Reading a nanobody interface on a DNA repair methyltransferase

The surface this nanobody covers is one face of a helix, with neighbouring strands and loops, on methylated-DNA--[protein]-cysteine S-methyltransferase from Alphaproteobacteria. It combines hydrophobic side chains with charged and polar ones. All structures and outcomes here come from computer prediction, and none has been measured in the laboratory.

Target sequence: MNTIYNNTCIVKTKIGNFLIEIKNNKISKIFPTNTNETLPVKVAVFRLVKKEINFFLEGKITDFSFSTLLEGTNFQKKVWAIIKKIKYGKTSSYLDIANKINSSPRAVGRACSKNKCLFIVPCHRVIYSNGSIGEYVLGNNIKRYLLKMEKN

Starting nanobody: QVQLVESGGGLVQAGGSLRLSCAASGLTISTYTMGWFRQAPGKEREFVAAITRHGVTAYADSVKGRFTISRDNSKNTQYLQMNSLKPEDTAVYYCAAGKGFLGVDVGDYDYWGQGTQVTVSS

The two are predicted to dock like this:
């Protein structure tokens, strides 16, 4: 009845294929892959995840219904917890996040590059204090797309 | 305190339709994933349908195309429209609410109704 659920699936989105990993009934990865989608997506949980990711990428929803299990160092988890609080359509700087945890912008940037749970941990919303966008796991074109989409 | 109260169950001929309702009190359904489960005698409770707080729905394969989950946030009530009913749909149907993972597993739900009997005769 209270089953611990662990599974993976690859889902196709408008911006590429993503590995979705579930550990202990929580999303632990949303991460890019070159591997083909595991279609048809027969498990209802992955259909819901795929639909919400696509709705997000289409600008139809602003957050997700899913719980996450974020695995990383204590520092990484502190950074990701702050990033999760950045609201849709808003941004924070690497410097502002670093100040909240008595760290450096460079260390915050490294934690962003290790984000394994894209979109739900919205590292695309972290930019430089001067307004330049910085780097992104999926590349700068996708970061610009996401930032522009969320402004509308 | 949270209450989920199902209604609309009953006896129906195969091929017929029923609409189940689940009125919620003590919680606001728009902030929850809402679900329907069913249990036939001697079987485990099984997933039927869920609707996330963003309105994204999922269905068990056995009911897809025949059942529709929906909600009316102003009435704090969710619904299950059941069309083209079959004898194998006979079960007690339970309303559930949760903020856990995705709403397709019993363990994802924190609150449960008492259930309403649906009986489909041939």
């Amino acid at each position: 009845m209270n089953t611990i659920y662990n599974n993976t699936c690859i889902v196709k989105t408008k911006i590429g294929n993503f590995l979705i990993e579930i550990k202990n009934n929580k999303i632990s990865k949303i991460f890019p892959t070159n591997t083909n989608e595991t279609l048809p997506v027969k498990v209802a949980v992955f259909r819901l995840v795929k639909k919400e990711i696509n709705f997000f990428l289409e600008g139809k929803i602003t957050d997700f219904s899913f719980s996450t299990l974020l695995e990383g160092t204590n520092f990484q988890k502190k950074v990701w917890a702050i990033i999760k609080k950045i609201k849709y359509g808003k941004t924070s700087s690497y410097l502002d996040i670093a100040n909240k945890i008595n760290s450096s912008p460079r260390a915050v940037g490294r934690a962003c590059s290790k984000n394994k749970c894209l979109f739900i941990v919205p590292c695309h919303r972290v930019i430089y204090s001067n307004g330049s966008i910085g780097e992104y796991v999926l590349g700068n074109n996708i970061k610009r797309y996401l930032l522009k989409m969320e402004k509308n | 305190q949270v209450q989920l109260v199902e209604s609309g169950g009953g006896l129906v001929q195969a091929g017929g339709s029923l609409r189940l309702s689940c009125a919620a009190s003590g919680l606001t359904i728009s902030t929850y994933t809402m679900g329907w489960f069913r249990q036939a005698p001697g079987k485990e409770r099984e997933f039927v349908a869920a609707i996330t707080r963003h309105g994204v729905t999922a269905y068990a394969d056995s009911v897809k195309g025949r059942f529709t989950i929906s909600r009316d946030n102003s009435k704090n009530t969710q619904y299950l429209q059941m069309n083209s009913l079959k004898p194998e749909d006979t079960a007690v149907y339970y309303c559930a609410a949760g903020k856990g993972f995705l709403g397709v597993d019993v363990g994802d739900y924190d609150y449960w109704g008492q259930g309403t009997q649906v009986t489909v005769s041939s």

Numbering is sequential along each chain and follows no antibody scheme. At the start, the binder's CDR2 loop lies along the target helix around L48 and E52 and reaches the target loop containing D63. CDR3 covers a largely hydrophobic patch around target V45. Each round mutates the parent, the best design so far, and is compared with it.

1. In CDR3, L102 rests against target V45, V49 and F66, while V106 touches target M1. What does L102H/V106I do? Result: The variant underperforms in silico, and the starting design remains the parent. It cannot be placed reliably on the target. Polar histidine may be a poor match for those hydrophobic neighbours, though either mutation could be responsible.

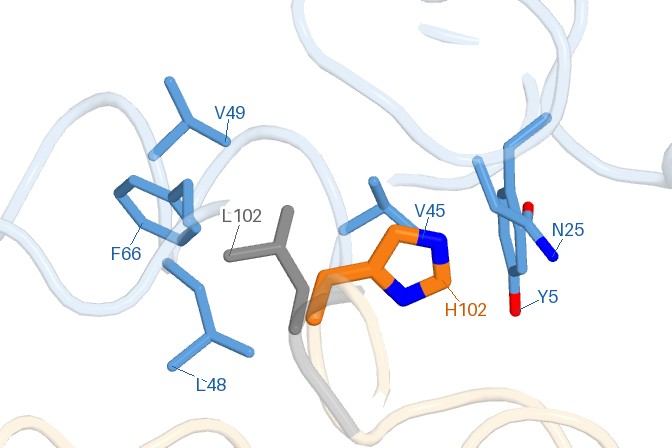
L102H near target V45, V49 and F66, with the old side chain in gray, the new one in orange and target residues in blue. In every panel, a dashed line is a polar contact in that particular model; the description keeps to bonds found in a majority of the models.

2. G100 only grazes target S65, and D108, also in CDR3, has no stable partner. How does G100Y/D108A fare? Result: The pair is predicted to be helpful and becomes the parent. Y100 reaches target S67, while A108 makes no lasting contact. The added surface may contribute, but so may the removal of a negative charge.

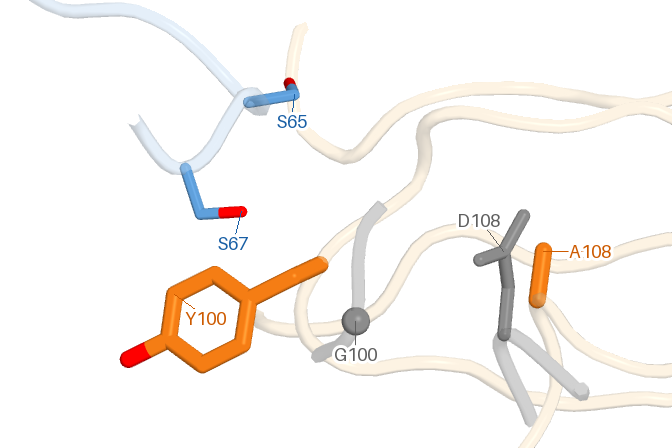
G100Y/D108A, with target S65 and S67.

3. T52 in CDR2 hydrogen-bonds to target E52 and touches L48 and S65. G103 in CDR3 skims target V45. What follows from T52A/G103L? Result: Affinity is expected to fall sharply, with no trustworthy binding geometry. Alanine lacks the hydroxyl for that hydrogen bond, and leucine restricts a backbone that glycine leaves flexible. Either could matter.

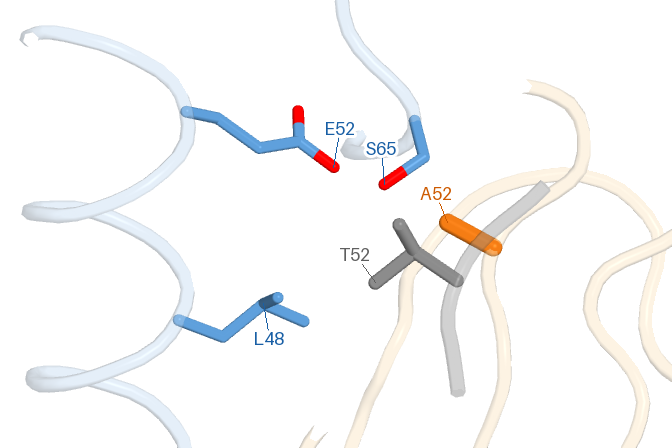
T52A, with target L48, E52 and S65.

4. V56 in CDR2 sits on target L48, K51, E52 and F55. L102 now touches target N25, K26, I27, V45 and F66. What about V56L/L102V? Result: The pair is predicted to be harmless but no improvement, so the parent stays. L56 loses target L48, and the shorter V102 only brushes V45. Elsewhere, binder A108 gains target N25 and binder T52 loses S65. The contacts do not explain why these losses cost so little.

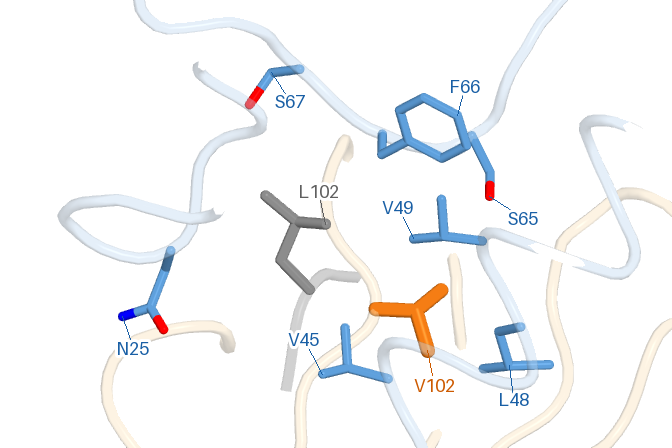
L102V, with target N25, V45, V49 and F66.

5. H54 in CDR2 lies against target I61, D63 and F64, hydrogen-bonding to both the side chain and backbone of D63. L102 occupies the patch between target I27 and F66. How does H54K/L102W compare? Result: It underperforms badly in silico, and its placement is uncertain. Lysine could complement the charge of target D63 but may not reproduce the ring's hydrogen bonds, and tryptophan may be too large.

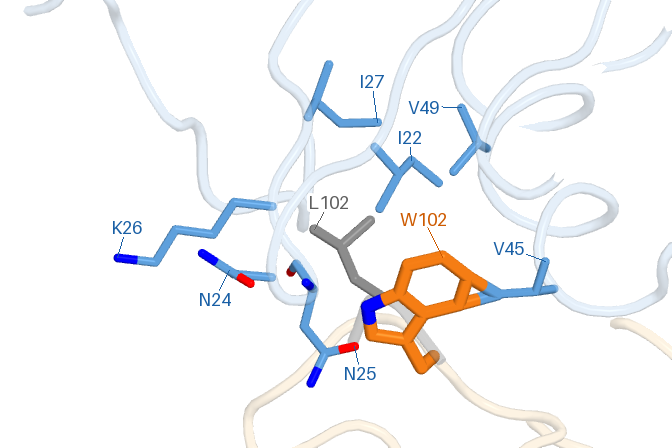
L102W, with target I22, N25, I27 and V45.

6. T52 bonds to target E52, while D105 in CDR3 makes only glancing contact with target Y5. What is the effect of T52S/D105N? Result: These chemically modest mutations are predicted to be very harmful, and no dependable complex emerges. Serine retains a hydroxyl, so threonine's methyl group may matter too, unless the lost charge at binder position 105 is the cause.

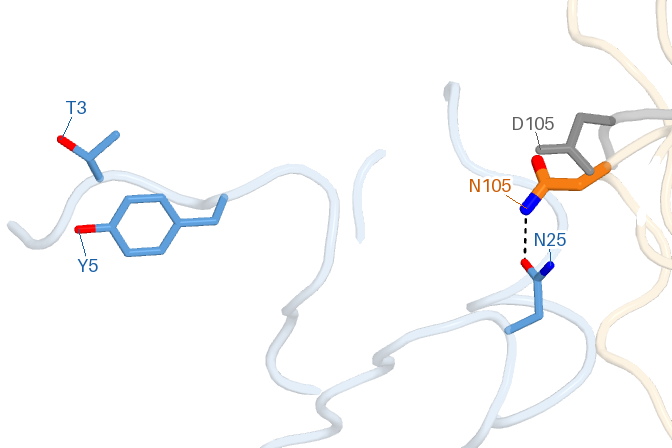
D105N, with target T3, Y5 and N25.

7. T52 sits by target L48, E52 and S65, and V104 in CDR3 leans on target A44. What happens with T52Y/V104R? Result: A large loss of affinity is expected, and the binder's position is unresolved. Both new side chains are much longer, so crowding against the helix is plausible. Arginine also brings positive charge to a hydrophobic contact.

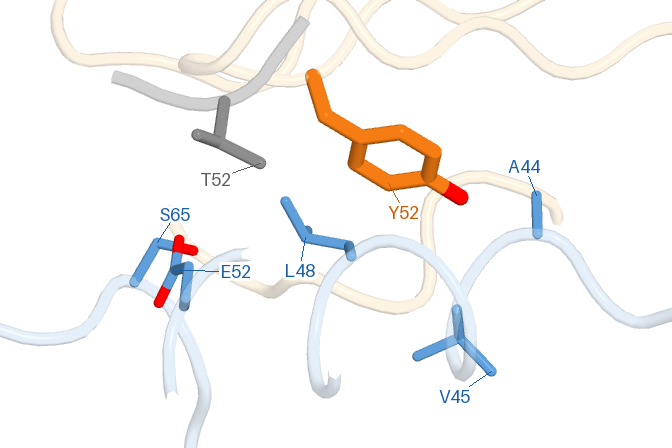
T52Y, with target L48, E52 and S65.

8. Y59 in CDR2 lightly touches target A44 and R47, and Y100 contacts target S67. Where does Y59N/Y100E lead? Result: It outperforms the parent in silico and replaces it. N59 hydrogen-bonds to target R47 through its backbone, as Y59 did in the starting design. E100 keeps the S67 contact, which evidently needs no aromatic ring. Binder T52 loses target S65, and binder K64 is no longer close to the like-charged target R47. The backbone bond and reduced repulsion may both help, although the K64 proximity returns in the next parent.

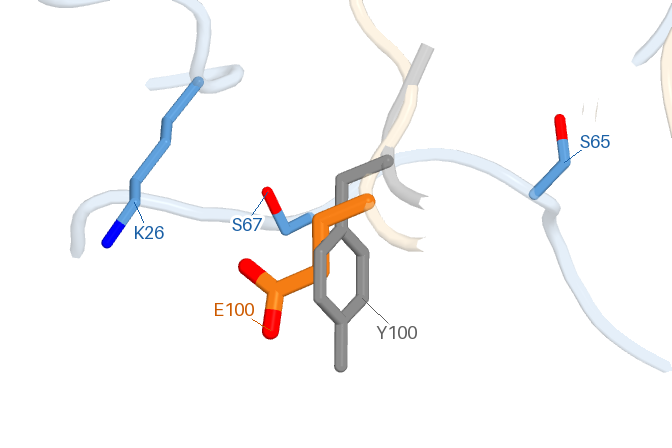
Y100E, with target K26, S65 and S67.

9. T57 in CDR2 uses its backbone to hydrogen-bond to target K51, and V104 touches target A44 and V45. How does T57S/V104T perform? Result: The pair is expected to enhance affinity and is carried forward as the parent. S57 keeps the backbone bond, and T104, similar to valine in shape, keeps both neighbours. These unchanged contacts leave the gain unexplained.

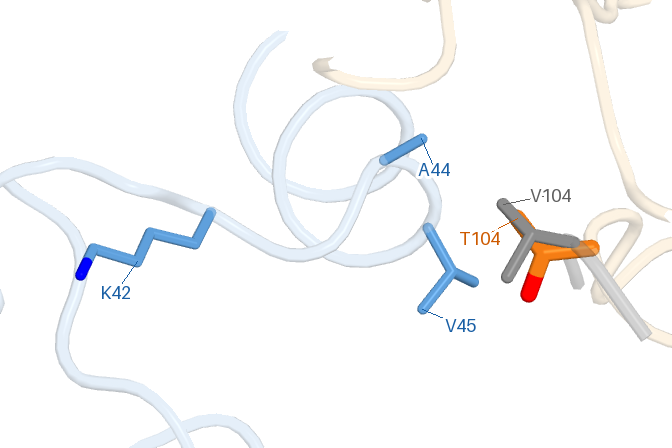
V104T, with target K42, A44 and V45.

10. A50 in CDR2 just reaches target L48, while L102 nestles among target I22, N25, K26, I27, V45 and F66. What comes of A50Y/L102Y? Result: The variant falls far behind the parent in silico, with no credible placement. One or both aromatic rings may need more room than the interface offers.

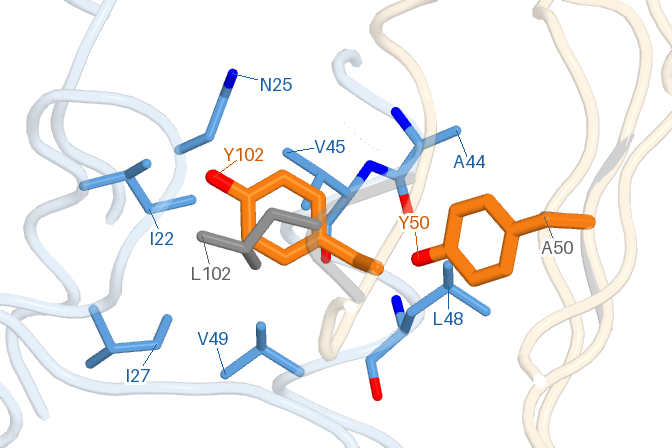
A50Y/L102Y laid onto the parent's pose, with target I27, V45 and L48.

11. T52 and H54 both touch target E52. T52 hydrogen-bonds to it, and H54 to target D63. What does T52L/H54N bring? Result: The prediction is that it is severely harmful, and the modelled arrangement is unreliable. Leucine cannot supply the side-chain bond to target E52, and asparagine, although polar, may not match histidine's reach and shape.

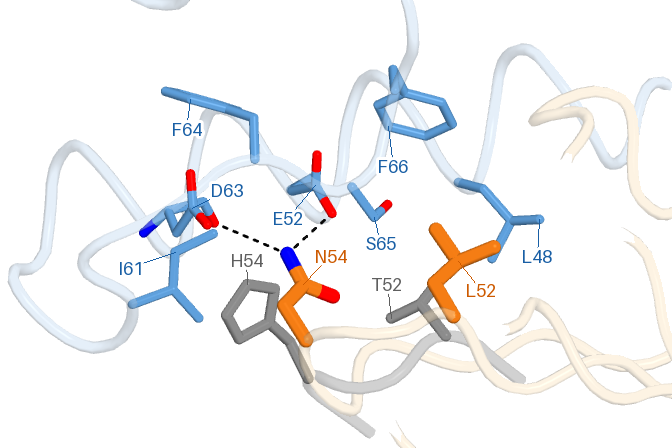
T52L/H54N, with target E52, I61 and D63.

12. R53 in CDR2 forms a salt bridge with target D63, hydrogen-bonds to the backbone of F64 and touches S65. L102 covers the patch around target I27. How does R53N/L102Y turn out? Result: Much weaker binding is predicted. N53 merely grazes target S65, and Y102 retains only N25. Short, neutral asparagine cannot replace the salt bridge, and tyrosine seems not to settle into leucine's place, so both loops lose contacts.

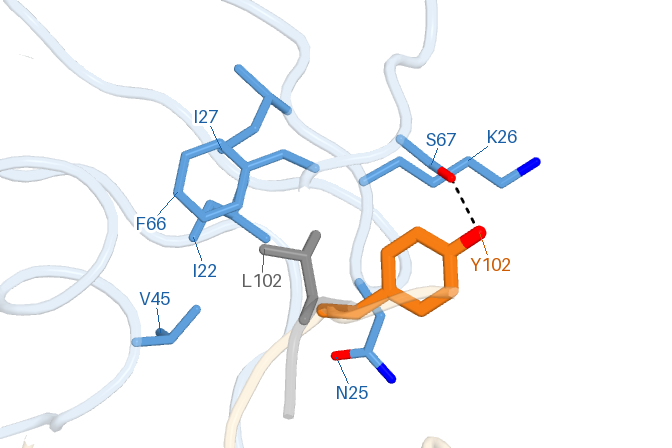
L102Y, with target N25, I27, V45 and F66.

13. A58 in CDR2 faces target A44 and L48, and L102 spans the patch from target I22 to V45 and F66. What about A58I/L102M? Result: This pair underperforms by a wide margin in silico. I58 trades target L48 for R47, and M102 keeps most of leucine's neighbours but loses V45. Binder T52 gains target L48, while framework F47 loses target A44. Extra bulk at binder position 58 may shift the nanobody on the helix.

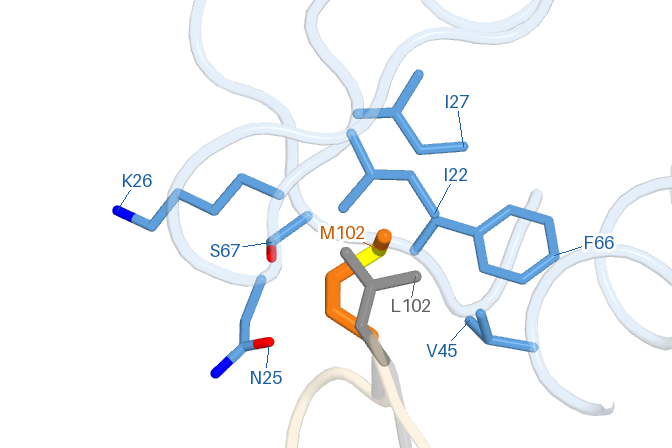
L102M, with target I22, I27, V45 and F66.

14. H54 touches target E52 and I61 and bonds to D63, while L102 reaches the target strands at I22 and I27. What does H54I/L102I change? Result: It is expected to reduce affinity greatly. I54 touches more of the target loop but loses its hydrogen bonds to D63. I102 leaves the strands, contacting target V45, V49, S65 and F66. Binder F101 loses target L48 and its backbone bond with S65, although binder E100 gains one to S67. Hydrophobic contact may be a poor substitute for histidine's polar bonds.

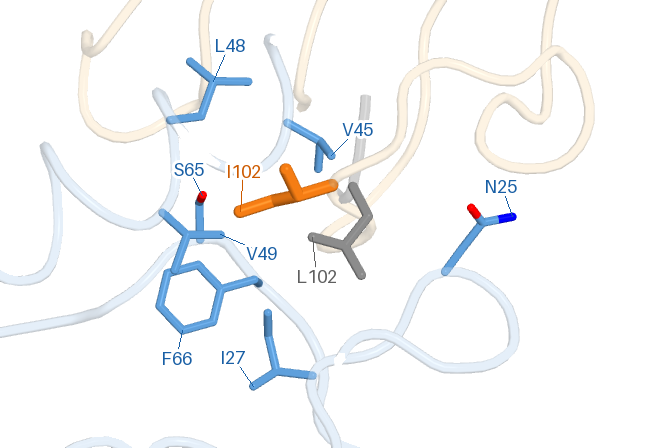
L102I, with target V45, V49, S65 and F66.

15. T52 donates a hydrogen bond to target E52, and G103 sits just within reach of target V45. How does T52V/G103L do? Result: The pair is predicted to be highly harmful. V52 has threonine's shape without its hydroxyl and only brushes target E52 and S65, while L103 finds no steady partner. Binder F101 loses its backbone bond with target S65, and L102 loses target I22 and K26. Both a missing hydrogen bond and a distorted CDR3 are plausible causes.

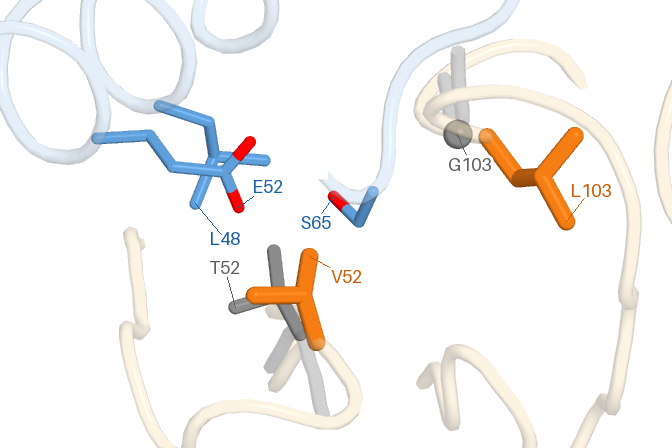
T52V/G103L, with target L48, E52 and S65.

16. The backbone of N59 bonds to target R47, and G103 has slight contact with target V45. What is the outcome of N59D/G103V? Result: In silico, it trails the parent by a long way. D59 keeps the backbone bond but forms no salt bridge with target R47. V103 meets target L48, while binder F101 loses L48 and its S65 bond, moving toward target I22 and N25. Binder T52 also trades packing against target E52 for L48. This rearrangement suggests that CDR3 depends on its glycine, though neither mutation is tested alone.

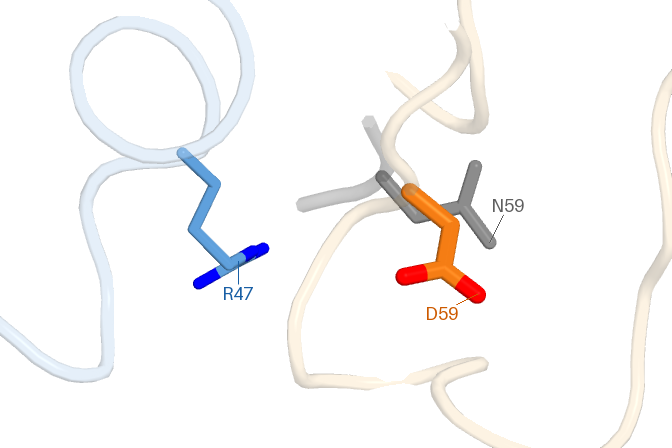
N59D, with target R47.

17. S57 makes a backbone bond to target K51, and L102 lies among target I22, I27, V45, F66 and their neighbours. How does S57T/L102I compare? Result: Expected affinity is about unchanged, and the parent is kept. T57 preserves the bond, and I102 shifts to target L48, S65 and F66. Binder E100 gains a backbone bond to target S67, while F101 loses L48. Isoleucine is tolerated here, which points toward H54I, or its combination with L102I, as the problem in round 14.

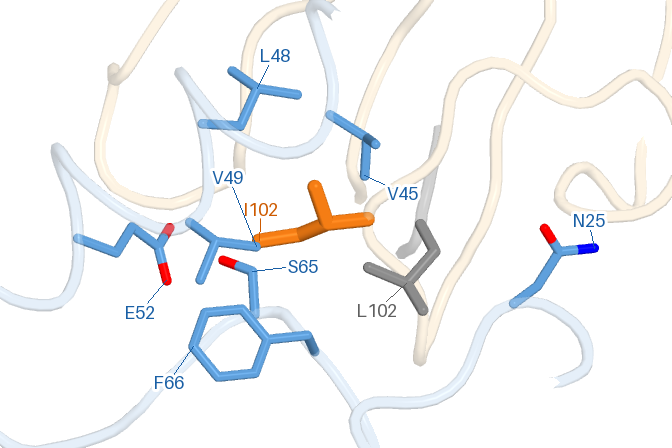
L102I, with target L48, S65 and F66.

18. A58 contacts target A44 and L48, and D105 now touches and hydrogen-bonds to target N25. What does A58L/D105S do? Result: A steep drop in affinity is predicted. L58 keeps both neighbours, but S105 has no stable contact. Binder F47 loses target A44, as it did with A58I, and binder N59 loses its bond to target R47. Leucine may wedge the surfaces apart, while serine may be too short to reach target N25.

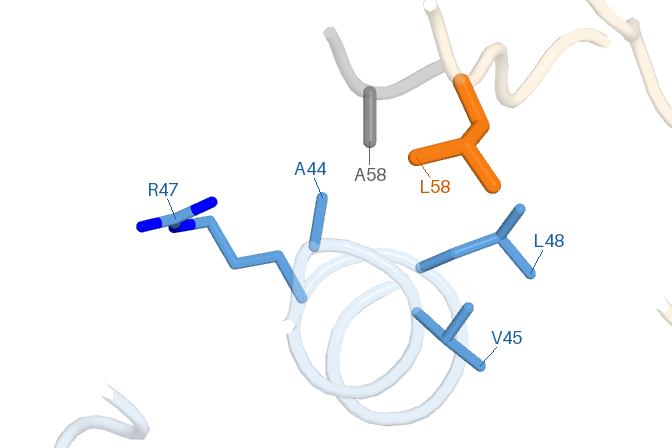
A58L, with target A44, R47 and L48.

The best design overall comes from round 9 and carries T57S/Y59N/G100E/V104T/D108A relative to the start. It far outperforms the starting nanobody in silico, and its interface is predicted with confidence.

Final nanobody: QVQLVESGGGLVQAGGSLRLSCAASGLTISTYTMGWFRQAPGKEREFVAAITRHGVSANADSVKGRFTISRDNSKNTQYLQMNSLKPEDTAVYYCAAGKEFLGTDVGAYDYWGQGTQVTVSS

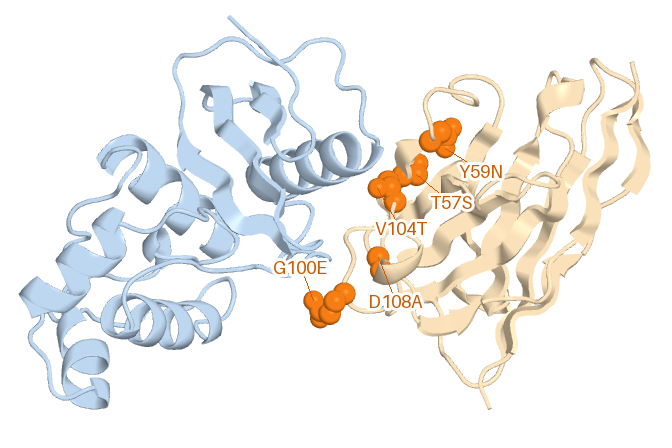
The final complex, with the target in pale blue, the binder in pale orange and side chains that differ from the start as orange spheres.

What does this target want from a binder? Because mutations come in pairs, the preferences at single positions are inferences. The predictions favor a polar CDR2 cluster: T52 with its hydroxyl toward target E52, and R53 and H54 engaging target D63. Along the helix, they favor an aliphatic side chain at binder position 56 and a small alanine at 58. Binder S57 and N59 bond through their backbones to target K51 and R47, and framework D61 adds a salt bridge to R47.

In CDR3, the predictions favor E100 beside target S67, F101 against L48 with a backbone bond to S65, and a branched aliphatic residue at 102. Leucine there covers the patch around target I27, V45 and F66, while valine and isoleucine are each tolerated in one pairing. Glycine at binder position 103, compact threonine at 104 and D105 bonded to target N25 complete the loop. The mutations to avoid, on these predictions, are those that replace the polar CDR2 cluster, enlarge binder positions 50, 58 or 103, put a ring at 102 or remove the aspartate at 105.